# An antibody Fv against glycine cleavage system H protein

A tryptophan on a β-strand marked the site where this antibody Fv was modelled against glycine cleavage system H protein. The site also included a phenylalanine, several acidic side chains and parts of neighbouring helices.

Target sequence: MEVKGYTFPDDLYYDKNHFWARVEGDTVVMGTTDLTQKMAGEITFVDVPEEDDEVNQGKPFGSIESGKWVGRVYAVVSGEVIEGNEDLEDEPELINEDCYGKGWICKIKPEELEEELGNLLKGDDYLAWVEEEIAKNEPK

Starting Fv: VH: QVQLVQSGAEVKKPGASVKVSCKASGYTSTRAYTHWVRQAPGQGLEWMGYILPYIGRTKYNEKFKGKATMTSDTSASTAYMELSSLRSDDTAVYYCARTAYTEDYIAYWGQGTTVTVSS VL: DIVMTQSPSTLSASVGDRVTITCKASQSFMVEVAWYQQKPGKAPKLLISDTSTLQSGVPSRFSGSGSGTEFTLTISSLQPDDFATYFCQQIGFISYTFGQGTKLEIK

Computed backbone of the complex, before any changes:
Amino acid sequence: MEVKGYTFPDDLYYDKNHFWARVEGDTVVMGTTDLTQKMAGEITFVDVPEEDDEVNQGKPFGSIESGKWVGRVYAVVSGEVIEGNEDLEDEPELINEDCYGKGWICKIKPEELEEELGNLLKGDDYLAWVEEEIAKNEPK
Amino acid sequence: QVQLVQSGAEVKKPGASVKVSCKASGYTSTRAYTHWVRQAPGQGLEWMGYILPYIGRTKYNEKFKGKATMTSDTSASTAYMELSSLRSDDTAVYYCARTAYTEDYIAYWGQGTTVTVSS
Amino acid sequence: DIVMTQSPSTLSASVGDRVTITCKASQSFMVEVAWYQQKPGKAPKLLISDTSTLQSGVPSRFSGSGSGTEFTLTISSLQPDDFATYFCQQIGFISYTFGQGTKLEIK
Repeated sequence: MEVKGYTFPDDLYYDKNHFWARVEGDTVVMGTTDLTQKMAGEITFVDVPEEDDEVNQGKPFGSIESGKWVGRVYAVVSGEVIEGNEDLEDEPELINEDCYGKGWICKIKPEELEEELGNLLKGDDYLAWVEEEIAKNEPK
Repeated sequence: QVQLVQSGAEVKKPGASVKVSCKASGYTSTRAYTHWVRQAPGQGLEWMGYILPYIGRTKYNEKFKGKATMTSDTSASTAYMELSSLRSDDTAVYYCARTAYTEDYIAYWGQGTTVTVSS
Repeated sequence: DIVMTQSPSTLSASVGDRVTITCKASQSFMVEVAWYQQKPGKAPKLLISDTSTLQSGVPSRFSGSGSGTEFTLTISSLQPDDFATYFCQQIGFISYTFGQGTKLEIK
């Protein structure tokens, strides 16, 4: 799926904080979107909680930095963090290079997966929302 | 509840330096950002930069690069901001301010430290 | 950097008036805004976070709204305690810039 030069894979769930979720068996992998990594510029630092930390859907639990900006990492689902992407410690720019693949941020074991996926956006519903968000910030 | 207590007022001559301290008490996280904000007399608030205490990572407003140096001592729950080569236009109130770890806004402010630079 | 432009710079009003202070971002994608009240000789006090979230202990006559590049702080019925200087601050993917402030004075 593409909107105004930004790519959003159609097999992912997305929240309104610009994070994606991929369901992989009984775990959720998350990261940030093509929109975020393009707007931020080169990512220079990523901080996520250690393994076993509890997170809550829609609440911040980490941070992402570039040369000009600081953002927070928001949990896409509630649960326990089971793995952070250690490659981002030395190569945070993997988010810029491959935000939907090698630039994944963490894996969560969800507590209420089916219910909380209902709070996320997917497919055409997400495209409609994100296109409207991009349009709100265009200069006139 | 987090409280930030800053060091007392300073009077300095041009060319000197000053180091302002900011001690946090209450529940705090070394992963919460500590910000420094300047307010010159009769002026607005001006963001100077932040420090992430657990690794000492800093980011400065370009205006203050080379003028300000931010450090932290996590064992003492204290952040520091040093101003070098003071000029009369560095006269201001300097605030430390802090986010909570799970919050993305500045919620806690120190009382401010007045730095006066005069010959 | 995002420039935050507050208007008006000074606002004269009477007790009981409805007051709106505006903050405009020079460009902003995913920008949220915080609003602070500052009285002379005091540190700023957070009123509103995340554009519209009222902080605990802040009177309900204060409200925030906005999206994109325009954000507002509204006081529905001014009280004597509300005469102060107000600042917006952008919070988001791009720097922590403050507006220049709005001094709210008694008419």

All structures and effects described here came from computation, and none was measured in an experiment. Residues are numbered sequentially along each chain, without an antibody numbering scheme.

In the starting model, the light chain's CDR-L3 loop lay against the target's tryptophan, Trp69, and its neighbour Val70. The heavy chain covered target Phe45 and made polar contacts with target Asp47, Glu50 and Glu65. Each candidate was compared with the working design, the best one found up to that point.

## The strand from Trp69 to Arg72

Light I94V, in CDR-L3, left predicted affinity about the same. Isoleucine had rested against target Trp69. The smaller valine kept that contact, touched target Lys68 and Val70, and formed a backbone hydrogen bond with Lys68. These additions brought no net benefit, and the working design kept isoleucine.

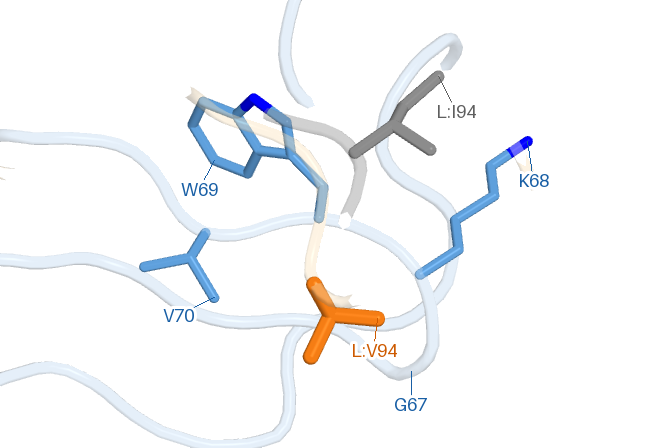
Light I94V beside target Lys68, Trp69 and Val70, with the old binder laid onto the new pose, the old side chain gray, the new one orange and target residues blue. Throughout, dashed lines are the polar contacts of just the one model drawn; the discussion ignores those that don't recur across predictions.

Heavy D104Y, in CDR-H3, was about as likely to bind as the working design, by the model. Aspartate had lain against target Arg72, whereas the tyrosine spread across Val70, Gly71 and Arg72. Meanwhile light Phe29 lost contact with target Asn137, which may have offset the wider coverage. The replacement was not kept.

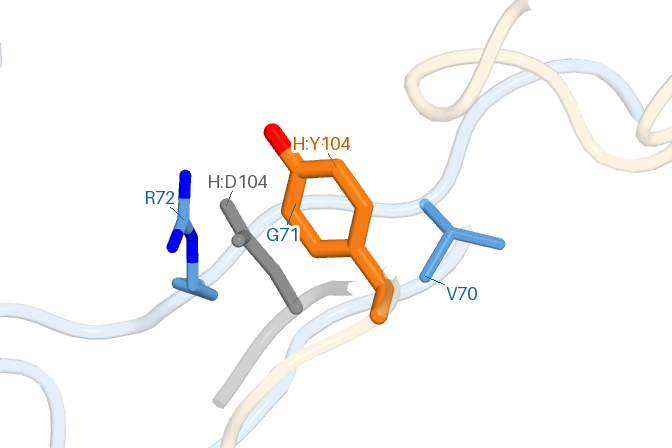
Heavy D104Y with target Val70, Gly71 and Arg72, the old binder superimposed on the new pose.

## The heavy chain around Phe45, Asp47 and Glu65

With heavy I55Y, in CDR-H2, predicted affinity fell. Like the isoleucine, the tyrosine touched target Phe45, and it also reached target Asp47 and hydrogen-bonded to it. However, the adjacent heavy Tyr54 lost its own bond to Asp47. The larger side chain seems to have taken over an interaction that its neighbour already supplied, and isoleucine stayed.

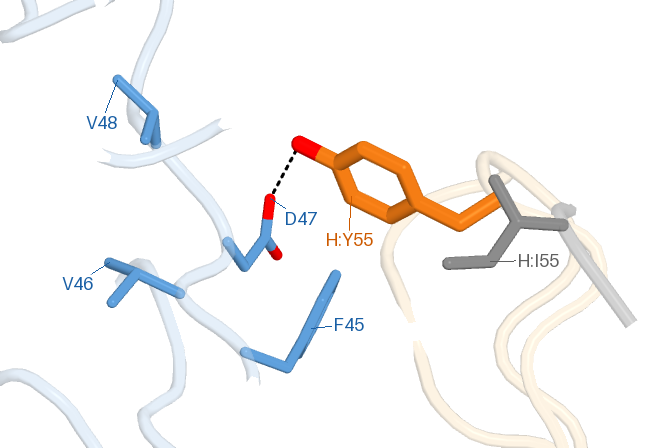
Heavy I55Y next to target Phe45, Val46, Asp47 and Val48.

Heavy R57H, in the same loop, was expected to be a stronger binder. Arginine had formed a salt bridge with target Glu65 and a hydrogen bond with target Thr44. Histidine gave these up, but still lay against Phe45 and Glu65 and hydrogen-bonded to the latter.

The pose also shifted. Heavy Arg31 gained a salt bridge with target Asp53, heavy Leu52 met target Asp47, and heavy Tyr33 exchanged its hydrogen bond to Glu65 for one to Asp47. Heavy Asp104 left target Arg72. A compact polar ring may have let the whole Fv settle more favourably, outweighing the lost charge pair. This candidate became the working design.

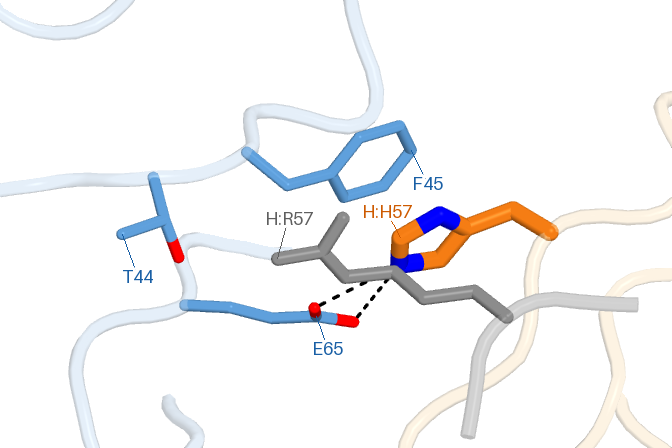
Heavy R57H among target Thr44, Phe45 and Glu65.

Heavy R31D, a charge reversal in CDR-H1, made binding less likely in the model. Arginine had paired with target Asp47 and Asp53, while aspartate found no lasting partner. Losing those salt bridges and presenting a carboxylate to an acidic patch probably explained the decline. Arginine was retained.

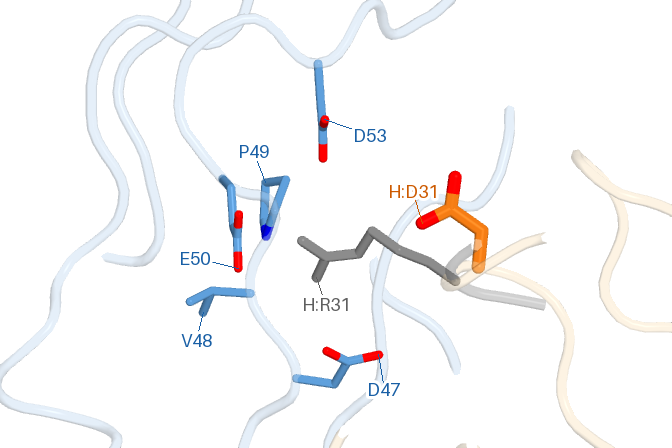
Heavy R31D facing target Asp47, Glu50 and Asp53.

Predicted affinity also dropped with heavy Y50I, in CDR-H2. Tyrosine had both touched target Val70 and hydrogen-bonded to target Glu65, and isoleucine preserved only the nonpolar contact. New packing elsewhere, of heavy Tyr33 on target Arg72 and light Phe93 on target Ile64, did not compensate. The hydroxyl's bond appeared to matter, and tyrosine remained.

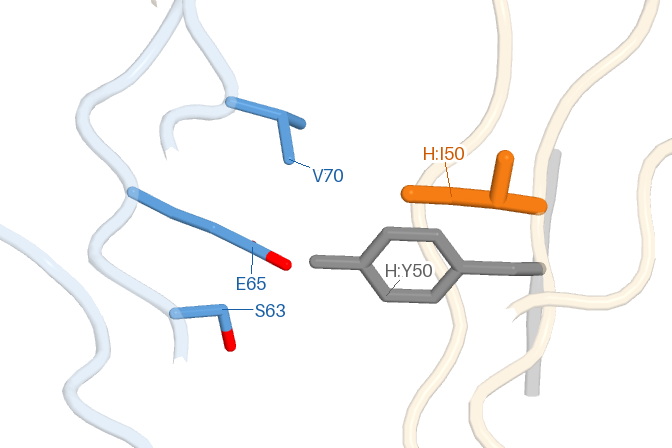
Heavy Y50I near target Ser63, Glu65 and Val70.

Heavy T58Q, further along CDR-H2, was expected to be a weaker binder and was set aside. Threonine had only grazed target Glu65, and glutamine made no persistent contact, although heavy Asp104 returned to target Arg72. These small differences did not explain the result.

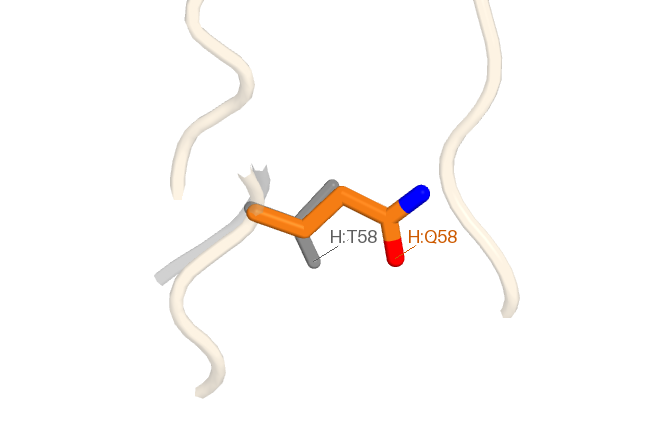
Heavy T58Q, with no target residue near enough to be drawn.

## CDR-L3 along the backbone of Val70

Light I94Q made no appreciable difference to predicted affinity. Glutamine, like isoleucine, leaned on target Trp69 and shared a backbone hydrogen bond with target Val70. Elsewhere, heavy Lys59 gained contact with target Lys68, and heavy Glu103 lost a backbone bond to target Arg72. Together with the earlier valine, this suggested a tolerant position, as might be expected where the main chain does part of the work. Isoleucine again stayed.

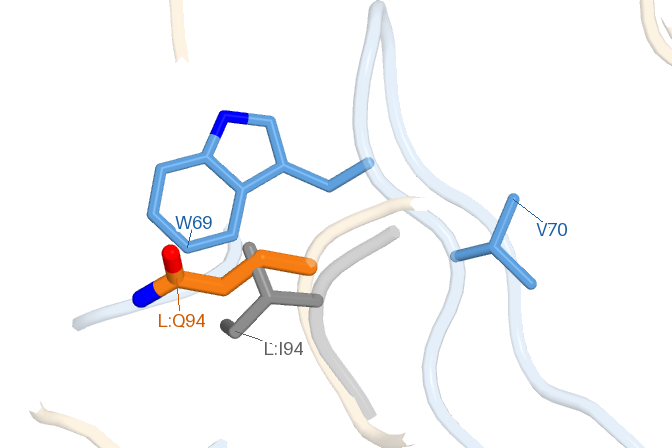
Light I94Q against target Trp69 and Val70.

The candidate carrying light G92D was less likely to bind, by the model. Glycine had skimmed target Val70, Gly71, Arg72 and Tyr74. Aspartate made a backbone hydrogen bond with Val70, but the pose moved: heavy Tyr33 lost its bond to target Asp47, and heavy Lys59 lost its hold on target Glu65 and Gly67. Making room for a side chain here apparently cost contacts on the other chain, so glycine was kept.

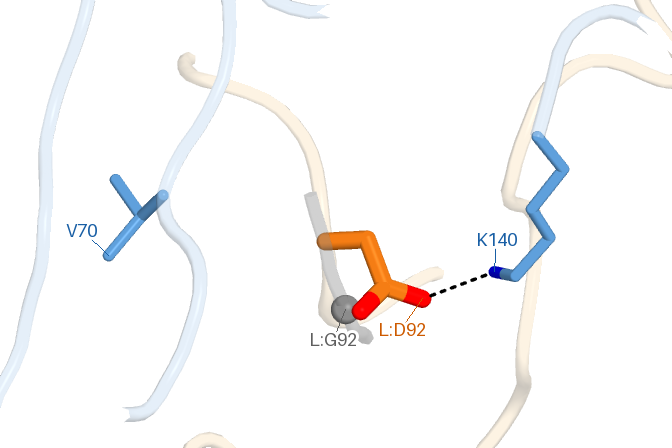
Light G92D with target Val70 and Lys140, the old binder overlaid on the new pose.

## The heavy-chain loops and their margins

Heavy H57W lowered predicted affinity sharply and was discarded. Histidine had fitted against target Phe45 and Glu65, but with tryptophan the model could not place the Fv reliably, so no new contacts could be read. Since histidine outperformed both arginine and tryptophan, the position plausibly suited a smaller side chain able to hydrogen-bond.

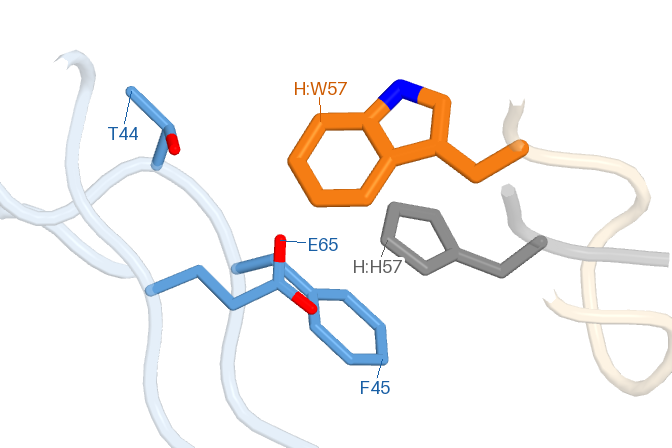
Heavy H57W shown with target Thr44, Phe45 and Glu65.

With heavy A107D, in CDR-H3, predicted affinity rose. Neither alanine nor aspartate made steady contact with the target, so the effect was presumably indirect, perhaps through the loop's conformation. Heavy Tyr101 gained a hydrogen bond to target Asp47, which heavy Arg31 and Tyr33 both released. Tyr33 also moved its packing from target Ser63 to Arg72. The replacement joined R57H in the working design.

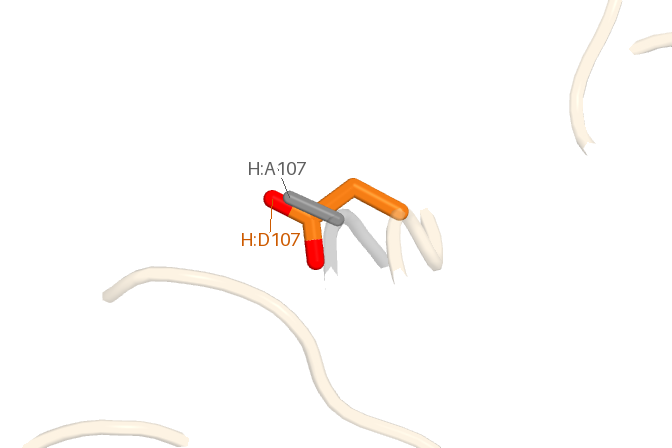
Heavy A107D, with no target residue within drawing range.

Heavy K59E, in CDR-H2, was expected to be a far weaker binder. Lysine had lain along target Glu65 and donated hydrogen bonds to the backbone of target Ser66 and Gly67. Glutamate touched Glu65 and Val70, but its carboxylate could not donate those bonds and sat close to the like charge of Glu65. Light Ser28 also lost its bond to the backbone of target Lys136. Repulsion and lost bonds probably acted together, and lysine was retained.

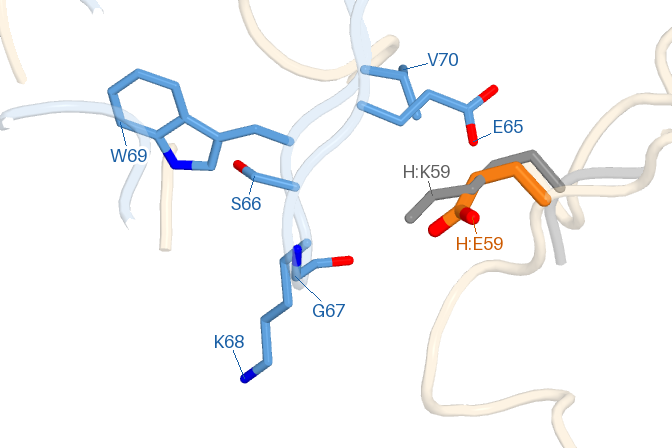
Heavy K59E beside the target segment from Glu65 to Val70.

Heavy R31Y reduced the modelled likelihood of binding and was not adopted. Arginine had still formed a salt bridge with target Asp53, whereas tyrosine held no stable contact. Because both an acidic and a neutral aromatic replacement fared worse, positive charge was the likely asset at this position.

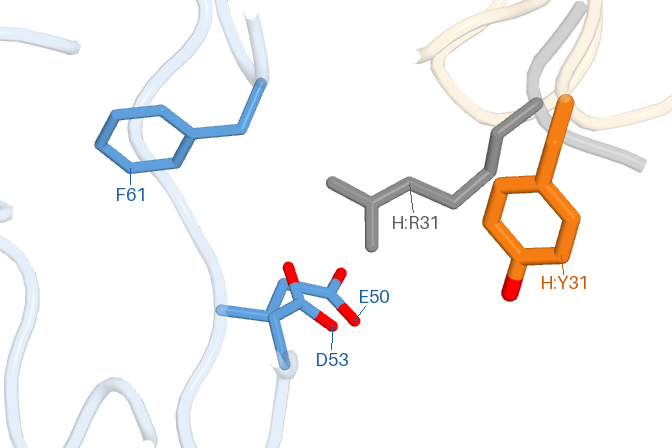
Heavy R31Y near target Glu50, Asp53 and Phe61.

Predicted affinity was essentially unchanged by heavy Y105F, in CDR-H3. Neither ring engaged the target steadily, which was consistent with a dispensable hydroxyl. Heavy Arg31 gained a salt bridge with target Glu50 and heavy Tyr101 settled against target Asp47, without net advantage. The working design kept tyrosine.

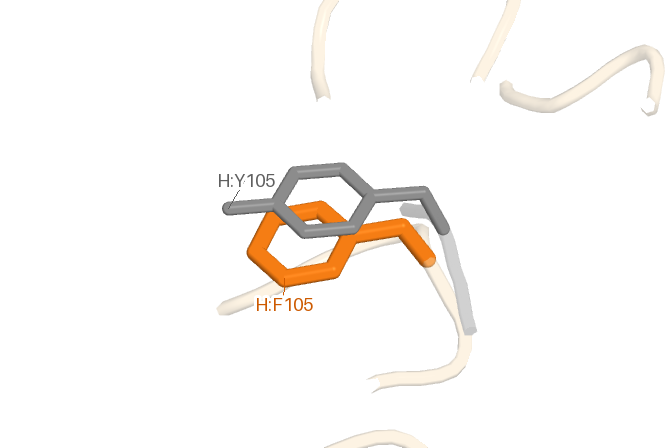
Heavy Y105F, with no target residue close enough to appear.

## The interface as a whole

The best design carried heavy R57H/A107D and was expected to be a far stronger binder than the starting Fv. Its interface was predicted with confidence.

Final Fv: VH: QVQLVQSGAEVKKPGASVKVSCKASGYTSTRAYTHWVRQAPGQGLEWMGYILPYIGHTKYNEKFKGKATMTSDTSASTAYMELSSLRSDDTAVYYCARTAYTEDYIDYWGQGTTVTVSS VL: DIVMTQSPSTLSASVGDRVTITCKASQSFMVEVAWYQQKPGKAPKLLISDTSTLQSGVPSRFSGSGSGTEFTLTISSLQPDDFATYFCQQIGFISYTFGQGTKLEIK

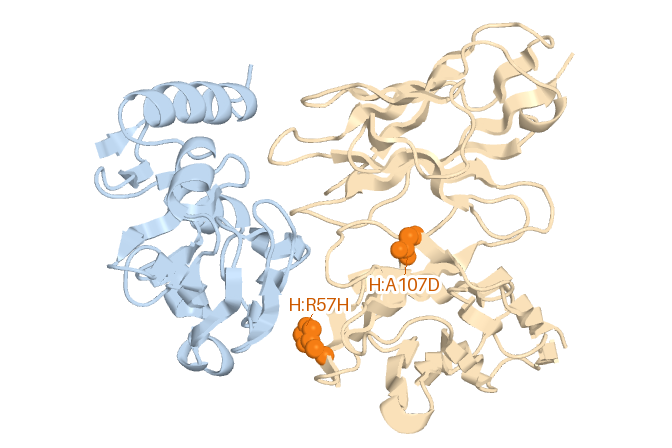
The final complex, with the target pale blue, the binder pale orange and the side chains changed by heavy R57H/A107D as orange spheres.

The predictions favoured hydrogen-bond donors around target Glu65: tyrosine at heavy 50, a compact histidine at heavy 57, and lysine at heavy 59 reaching the adjoining target backbone. They also favoured arginine at heavy 31 facing target Asp53, and isoleucine over tyrosine at heavy 55 against target Phe45. Away from direct contact, aspartate was preferred to alanine at heavy 107, and threonine to glutamine at heavy 58.

The light chain supplied nonpolar cover and backbone pairing, with Phe29 on the target helix bearing Met39, and Phe93, Ile94 and Tyr96 along target Trp69 to Gly71. Light 94 tolerated valine or glutamine, while light 92 did better as glycine than as aspartate. By the model, the chief things to avoid were tryptophan's bulk at heavy 57 and negative charge at heavy 59, followed by loss of the positive charge at heavy 31 or the hydrogen bond from heavy 50.